Side-chain changes in a nanobody against a methyltransferase-domain protein

The target was a Bacteroidota protein annotated as containing a methylated-DNA-[protein]-cysteine S-methyltransferase DNA binding domain. Its sequence, which may cover only one domain, was: MSKKKTWREKLNEFKEKTHVITPEWEEKLGKGKILIPKALDIERLINNTEKGELLTNDIIREILAKEKKVKVTAAIPTGIYLKIIALAAEEERPIQKDNITPYWRVLKPDGSINIKYPGGAEIQMALLESEGHSIEHGQGKRPPKIISFENKLKTNF

The binder was a 122-residue nanobody, starting from this sequence: EVKLVESGGGLVQPGGSLRLSCAASGFTFSNHDMAWYRQTPGKQRDLVADILDPSLIDYGDSVKGRFTISRDNTKNTVYLQMNSLKPEDTAVYYCTAYSIFSTSDDREPASWGQGTQVTVSS

The two are predicted to dock like this:
Amino acid sequence: MSKKKTWREKLNEFKEKTHVITPEWEEKLGKGKILIPKALDIERLINNTEKGELLTNDIIREILAKEKKVKVTAAIPTGIYLKIIALAAEEERPIQKDNITPYWRVLKPDGSINIKYPGGAEIQMALLESEGHSIEHGQGKRPPKIISFENKLKTNF
Amino acid sequence: EVKLVESGGGLVQPGGSLRLSCAASGFTFSNHDMAWYRQTPGKQRDLVADILDPSLIDYGDSVKGRFTISRDNTKNTVYLQMNSLKPEDTAVYYCTAYSIFSTSDDREPASWGQGTQVTVSS
Repeated sequence: MSKKKTWREKLNEFKEKTHVITPEWEEKLGKGKILIPKALDIERLINNTEKGELLTNDIIREILAKEKKVKVTAAIPTGIYLKIIALAAEEERPIQKDNITPYWRVLKPDGSINIKYPGGAEIQMALLESEGHSIEHGQGKRPPKIISFENKLKTNF
Repeated sequence: EVKLVESGGGLVQPGGSLRLSCAASGFTFSNHDMAWYRQTPGKQRDLVADILDPSLIDYGDSVKGRFTISRDNTKNTVYLQMNSLKPEDTAVYYCTAYSIFSTSDDREPASWGQGTQVTVSS
């Protein structure tokens, strides 16, 4: 039987990298290095949350920048890895049941849900509601947001 | 000044192949995530694929396994090899670039070229 690589296998292939911040970006970011994080480090942070706790992309990026002693963690790769972590977790749900990486706890910085996750907004909303969070449904094309999400953010690791 | 020029589109039968190219200038190519998007009339542009380096590649679900993105940093060029083309792949294909120094993972359009038309019909 031919077997494609699983999302878990792909996650294990990603390695961290750093780049020196170029002069054109120093004014905005400061001098130093930018981190392209290892996806498994992002997953570790997510797995250290408990039911009722939340994270944002920005919090993950700040924690990893401090851990790796760099100026900033790159935003675009972090977002890509979050999608892949969610795909791997859902791939593993049939075996792991509720013991999968709780990727639904990671929100955008403004507290809105991340519609790029598997199953879209509805799956993430259901998972967050099952953990006791209340959701404000936006008007028009605004994504749903977690009410009072700031009070639920885990910032210490 | 940032310049992105797509080429390689055309008319092809279902099951056929095309290779798109995007020549880039006006920025440090190696510090940018390069991406292909496609758009059909009346719809939003959809991500087809992006590549920061050979180990960091993402594909849209509908093209995975059929399309391959690659880049040549010595030529400041990103490629999209499209195999097993289907009628639903008919679209204008655009490339774009996102700096690794961006402060948001929301990919707002930075700069777009004219695009290159891909038409898949029998």

The site on the target combined a largely hydrophobic patch around I21, W25, L29 and I34 with a helical surface carrying I76, P77, I80 and Y81. It also included F14, H19, N57 and several basic residues. The binder met it mainly with its CDR2 and CDR3 loops. Residues are numbered sequentially along each chain, not by an antibody scheme.

All structures and effects on binding came from a computational model, and none was measured. Each round was compared with the reference, meaning the best design up to that point.

The first round tried D105E in the binder's CDR3, which was predicted to be harmless. The aspartate had hydrogen-bonded to target N57 and rested against A75 and I76. Glutamate kept that bond and traded the packing for a hydrogen bond to the backbone of target G79, apparently an even exchange. The starting design remained the reference.

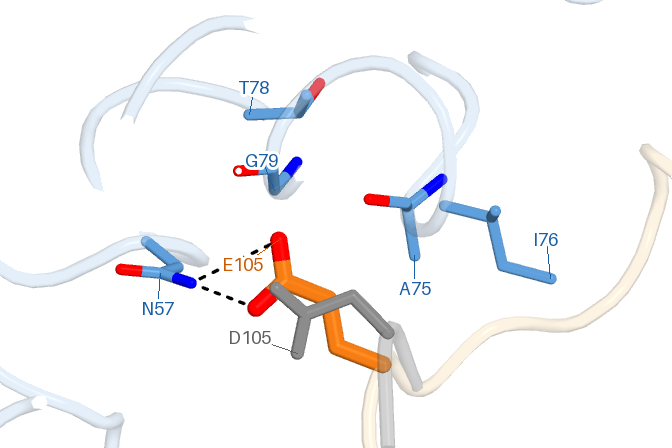
D105E, with the old side chain in gray, the new one in orange, and target residues including N57, A75, I76 and G79 in blue. Here and below, any dashes link polar atoms that lie close in one sampled model; a bond that most other predictions lack is treated as absent in the text.

With S104G, one position earlier, predicted binding was weaker. The serine had only grazed target A75 and I76, and the variant could not be placed reliably, so contacts explained little. Glycine may have made the loop too flexible.

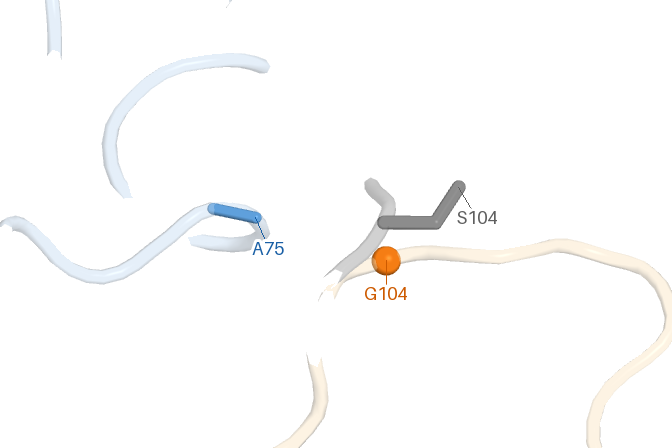
S104G beside target A75.

S55T, in CDR2, left predicted affinity about the same. Threonine lay against target F14, which serine had hardly reached, but the added contact brought no clear benefit and the change was not kept.

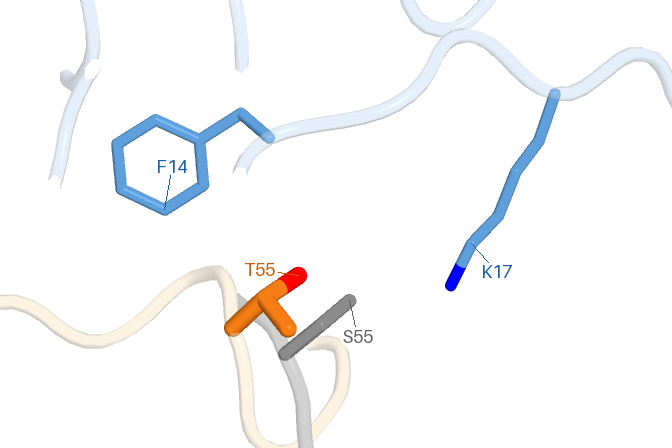
S55T with target F14 and K17.

Next came R107P in CDR3, and predicted affinity rose. Arginine had leaned on target I80, whereas proline sat against I76. Nearby, binder D105 shifted its packing from target A75 to N57 and P109. Proline may have suited this nonpolar surface while also stiffening the loop. This variant became the reference.

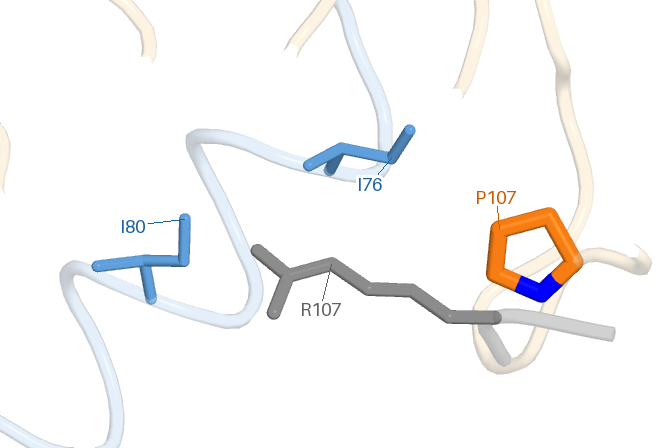
R107P with target I76 and I80.

D105K made the design much less likely to bind, by the model. The aspartate had hydrogen-bonded to target N57 and touched P109, while the lysine variant had no dependable pose. A plausible cause was the reversal of charge at a site that already held the target's positive R61 and K108.

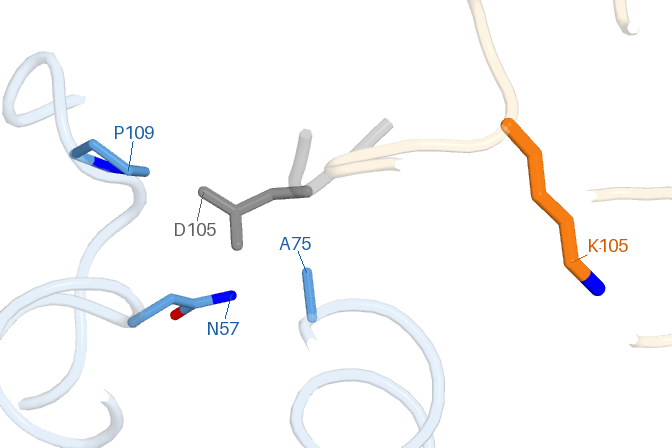
D105K overlaid on the earlier design's pose, with target N57, A75 and P109.

F101W, also in CDR3, was predicted to be very harmful. The phenylalanine had nestled among target I21, T22, W25, L29 and I34. The model found no convincing arrangement with tryptophan, whose larger ring system may not have fitted that space.

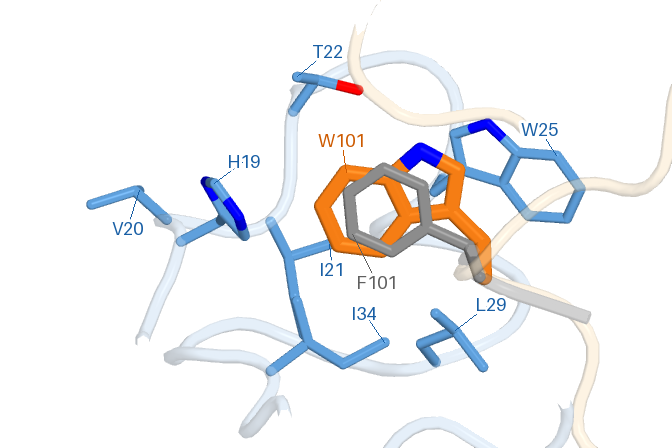
F101W among target I21, T22, W25, L29 and I34.

Predicted affinity fell with L56G in CDR2. Leucine had covered target F14, I80 and Y81, and the glycine variant's position on the target was uncertain. Removing the side chain probably left that hydrophobic surface without a partner.

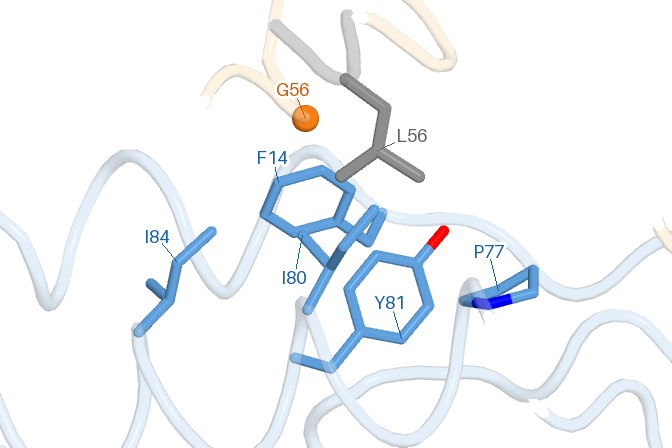
L56G with target F14, P77, I80 and Y81.

Back in CDR3, I100T weakened predicted binding. Isoleucine had rested on target H19. Threonine is similarly branched but smaller and more polar, so it may have covered the histidine less well, though there was no trustworthy pose to confirm this.

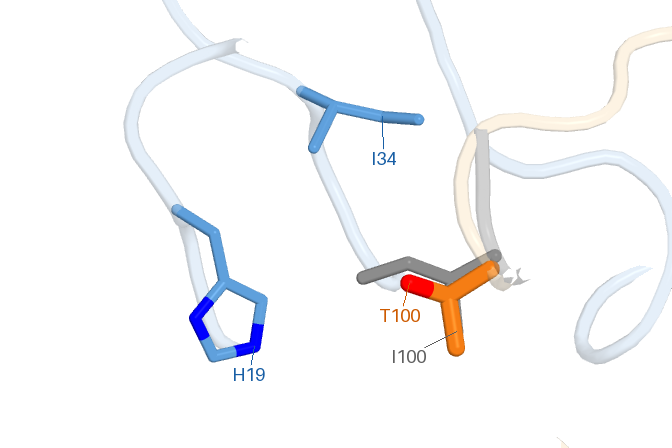
I100T near target H19 and I34.

F101T and T103E were tried together, and predicted affinity was far lower. In the reference, binder F101 filled the patch around target W25, and the backbone of binder T103 hydrogen-bonded to target R61. The variant could not be positioned with confidence. Loss of the aromatic ring was a likely contributor, but the round did not separate the two changes.

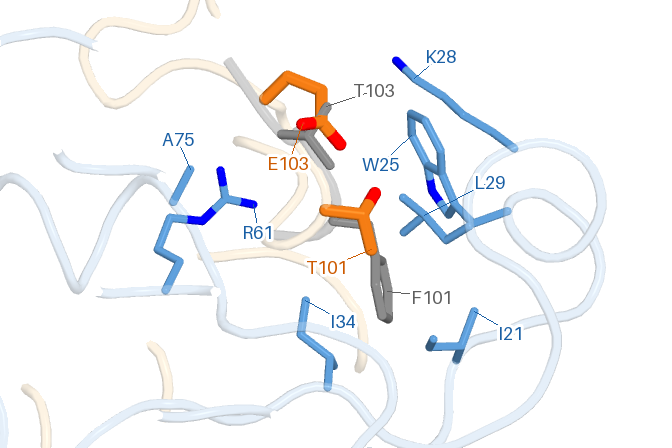
F101T and T103E with target I21, W25, K28, L29, I34 and R61.

The pairing of N31L in CDR1 with S55D in CDR2 was predicted to be helpful. Asparagine had only brushed target H19 and T22, whereas leucine settled against H19. The new aspartate made fuller contact with target F14 than serine had, while binder L56 lost its hold on F14. Farther away, binder D105 exchanged its packing on target N57 and P109 for contact with A75 and a salt bridge to K108.

Better cover of the histidine and the new charge pair could both have mattered, and neither change could be credited alone. Both joined R107P in the reference.

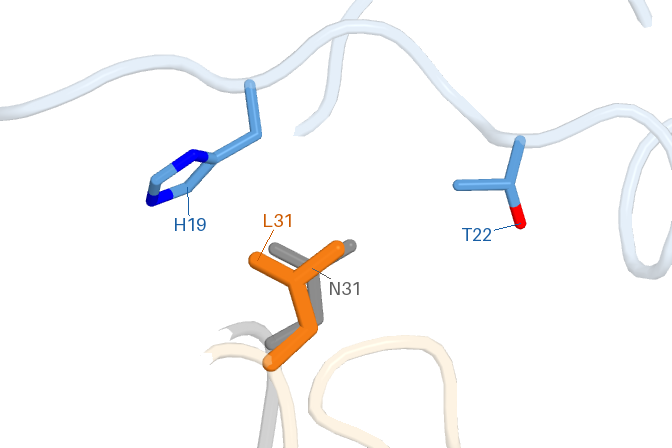
N31L with target H19 and T22.

When the binder took D58E and T103W, predicted affinity fell sharply. Glutamate preserved the salt bridge to target K83 and added contact with I80. Tryptophan preserved the backbone hydrogen bond to target R61 and added contact with K28. These contacts did not account for the drop, and either larger side chain could have been responsible.

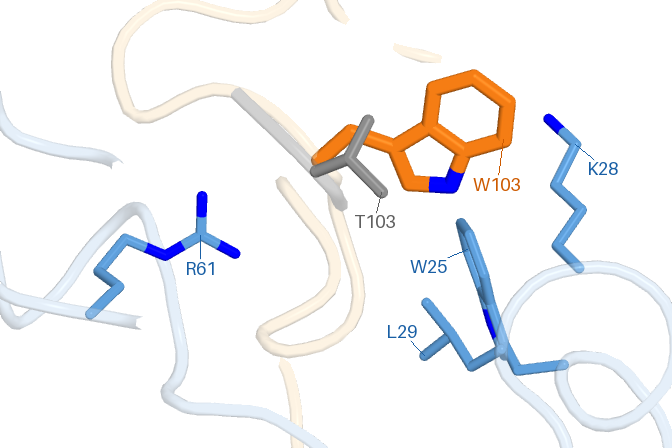
T103W with target W25, K28, L29 and R61.

I100N gave much weaker predicted binding. In place of isoleucine's contact with target H19, the model offered no reliable pose. Taken with the threonine result, this suggested that the position needed a nonpolar side chain.

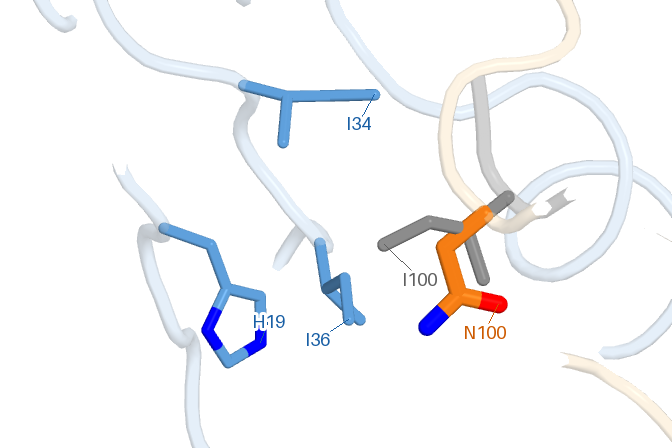
I100N with target H19, I34 and I36.

A round combining S99I and T103V left the binder far less likely to bind, by the model. Isoleucine touched target W25, as serine had. Valine kept the backbone bond to target R61 and reached L29 and V72. Elsewhere, binder F101 gained target V20, and binder D105 gained target P109 but lost A75 and the K108 salt bridge. That rearrangement may have cost more than the extra hydrophobic contact returned, though which change caused it was unclear.

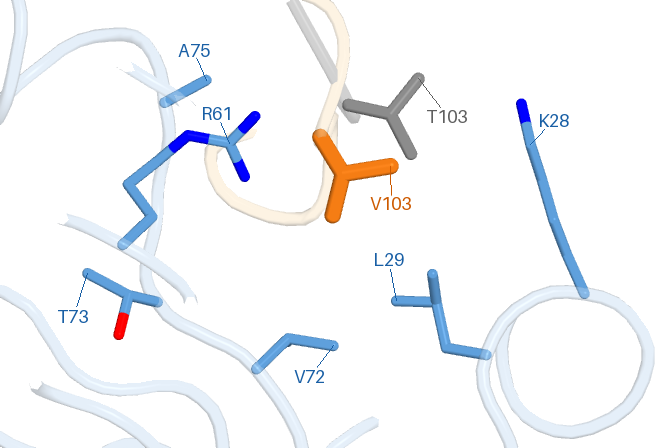
T103V with target K28, L29, R61 and V72.

S102M made little difference to predicted binding. Serine had made only glancing contact with target W25, R61, A75 and I76. Methionine pressed against W25, while binder D105 lost contact with target A75. The effects may have offset each other, and the reference kept its serine.

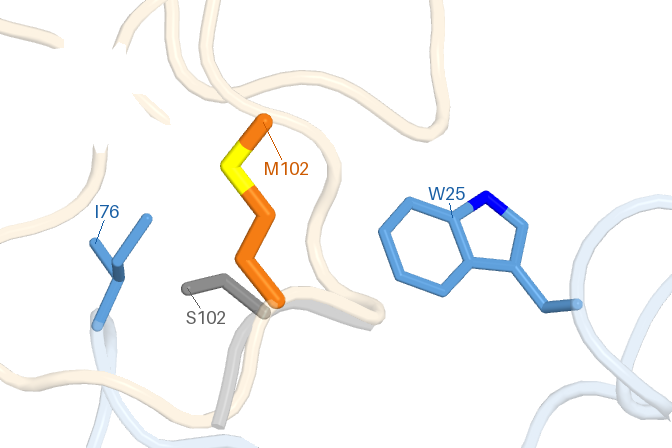
S102M with target W25 and I76.

Together, L56W and D105Y were predicted to be strongly harmful. Leucine had contacted target I80 and Y81, while tryptophan contacted F14, P77 and Y81 and hydrogen-bonded to Y81. Tyrosine spread across target N57, D58, R61, A75 and P109, with hydrogen bonds to target N57, D58 and R61. However, the salt bridge to target K108 disappeared, as did the bond from binder T103 to target R61. Lost charge or added bulk may have outweighed the new contacts, and the blame could not be assigned to one change.

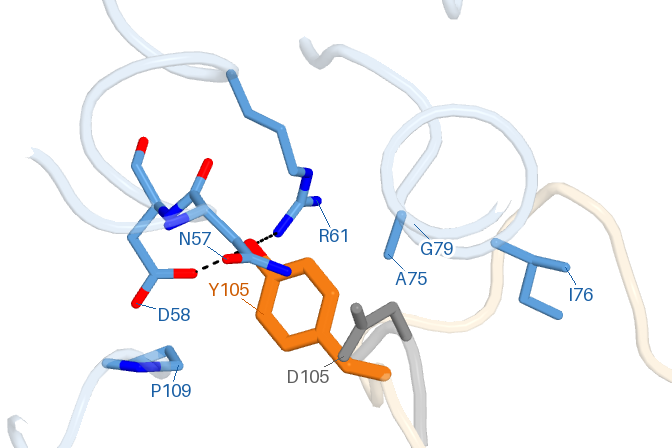
D105Y with target N57, D58, R61, A75 and P109.

Predicted affinity was much lower with F101V. Valine still reached target W25, L29 and I34, but not I21 or T22. Binder I100 moved from target H19 to I36, binder D105 traded target A75 and the K108 salt bridge for P109, and binder L56 regained target F14. Valine seemed too small to fill the patch and keep the surrounding loop in place.

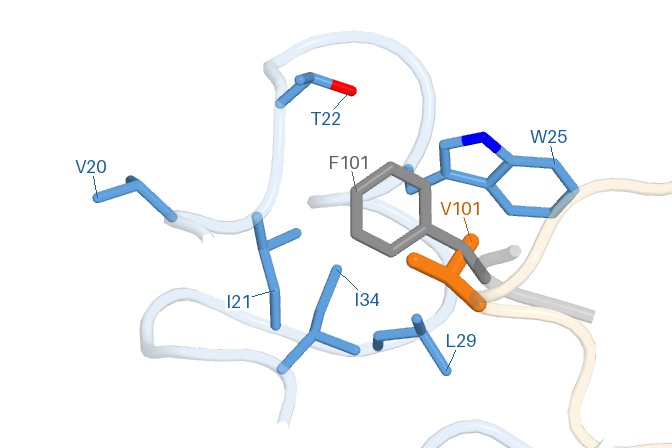
F101V among target I21, T22, W25, L29 and I34.

With L56I, predicted binding was stronger. Isoleucine retained leucine's contacts with target I80 and Y81 and extended them to F14 and P77. The two side chains are the same size and similarly hydrophobic, so the gain probably came from shape, since isoleucine branches closer to the backbone. The change was carried into the reference.

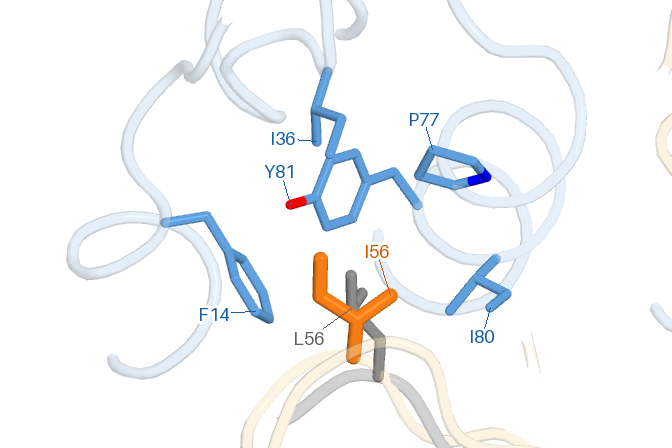
L56I with target F14, P77, I80 and Y81.

F101Y caused a large fall in predicted affinity. Tyrosine stayed against target I21, W25, L29 and I34 and replaced the packing on T22 with a hydrogen bond to its backbone. Binder I100 also picked up target I34. The contacts alone did not explain the result, though the new bond may not have repaid the cost of fitting a hydroxyl into a snug, oily space.

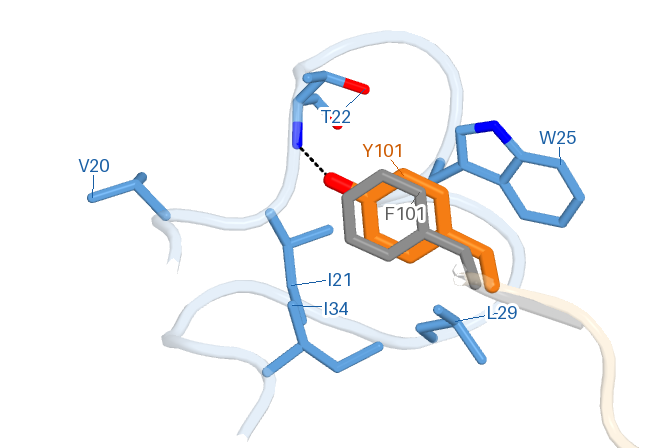
F101Y among target I21, T22, W25, L29 and I34.

The best design overall carried N31L, S55D, L56I and R107P. Its predicted binding was far stronger than that of the starting design, and its interface was modelled with confidence. Its sequence was: EVKLVESGGGLVQPGGSLRLSCAASGFTFSLHDMAWYRQTPGKQRDLVADILDPDIIDYGDSVKGRFTISRDNTKNTVYLQMNSLKPEDTAVYYCTAYSIFSTSDDPEPASWGQGTQVTVSS

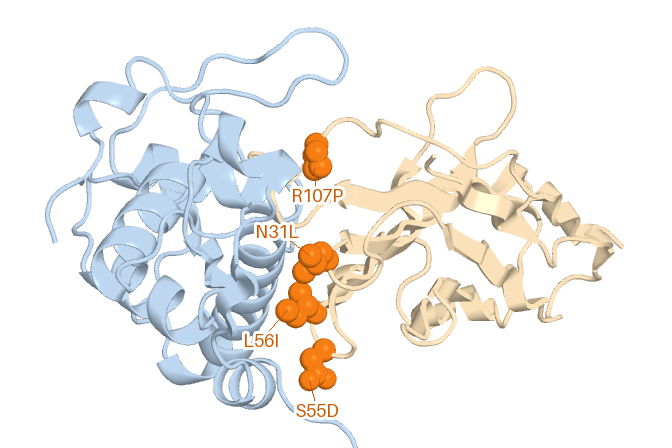
The whole final complex, with the target in pale blue, the binder in pale orange, and the side chains that differ from the start as orange spheres.

Against this target, the predictions favored closely fitted hydrophobic side chains. The clearest case was phenylalanine at binder position 101, set among target I21, T22, W25, L29 and I34, where larger, smaller and hydroxyl-bearing replacements all fared much worse. They also favored isoleucine at 100 against target H19, isoleucine at 56 across target F14, P77, I80 and Y81, and proline at 107 against target I76. Leucine at 31 and aspartate at 55 were supported as a pair.

Around that core, the preferred design placed binder D53, D58 and D105 opposite target K17, K83 and K108, respectively, although D53 was never varied. Position 105 also hydrogen-bonded to target N57 and tolerated glutamate in the starting design. Binder T103, whose backbone bonded to target R61, appeared best left alone, though it was only changed alongside other residues. The predictions argued against a positive charge at 105, polar residues at 100, glycine at 56 or 104, and adding bulk merely to gain contacts.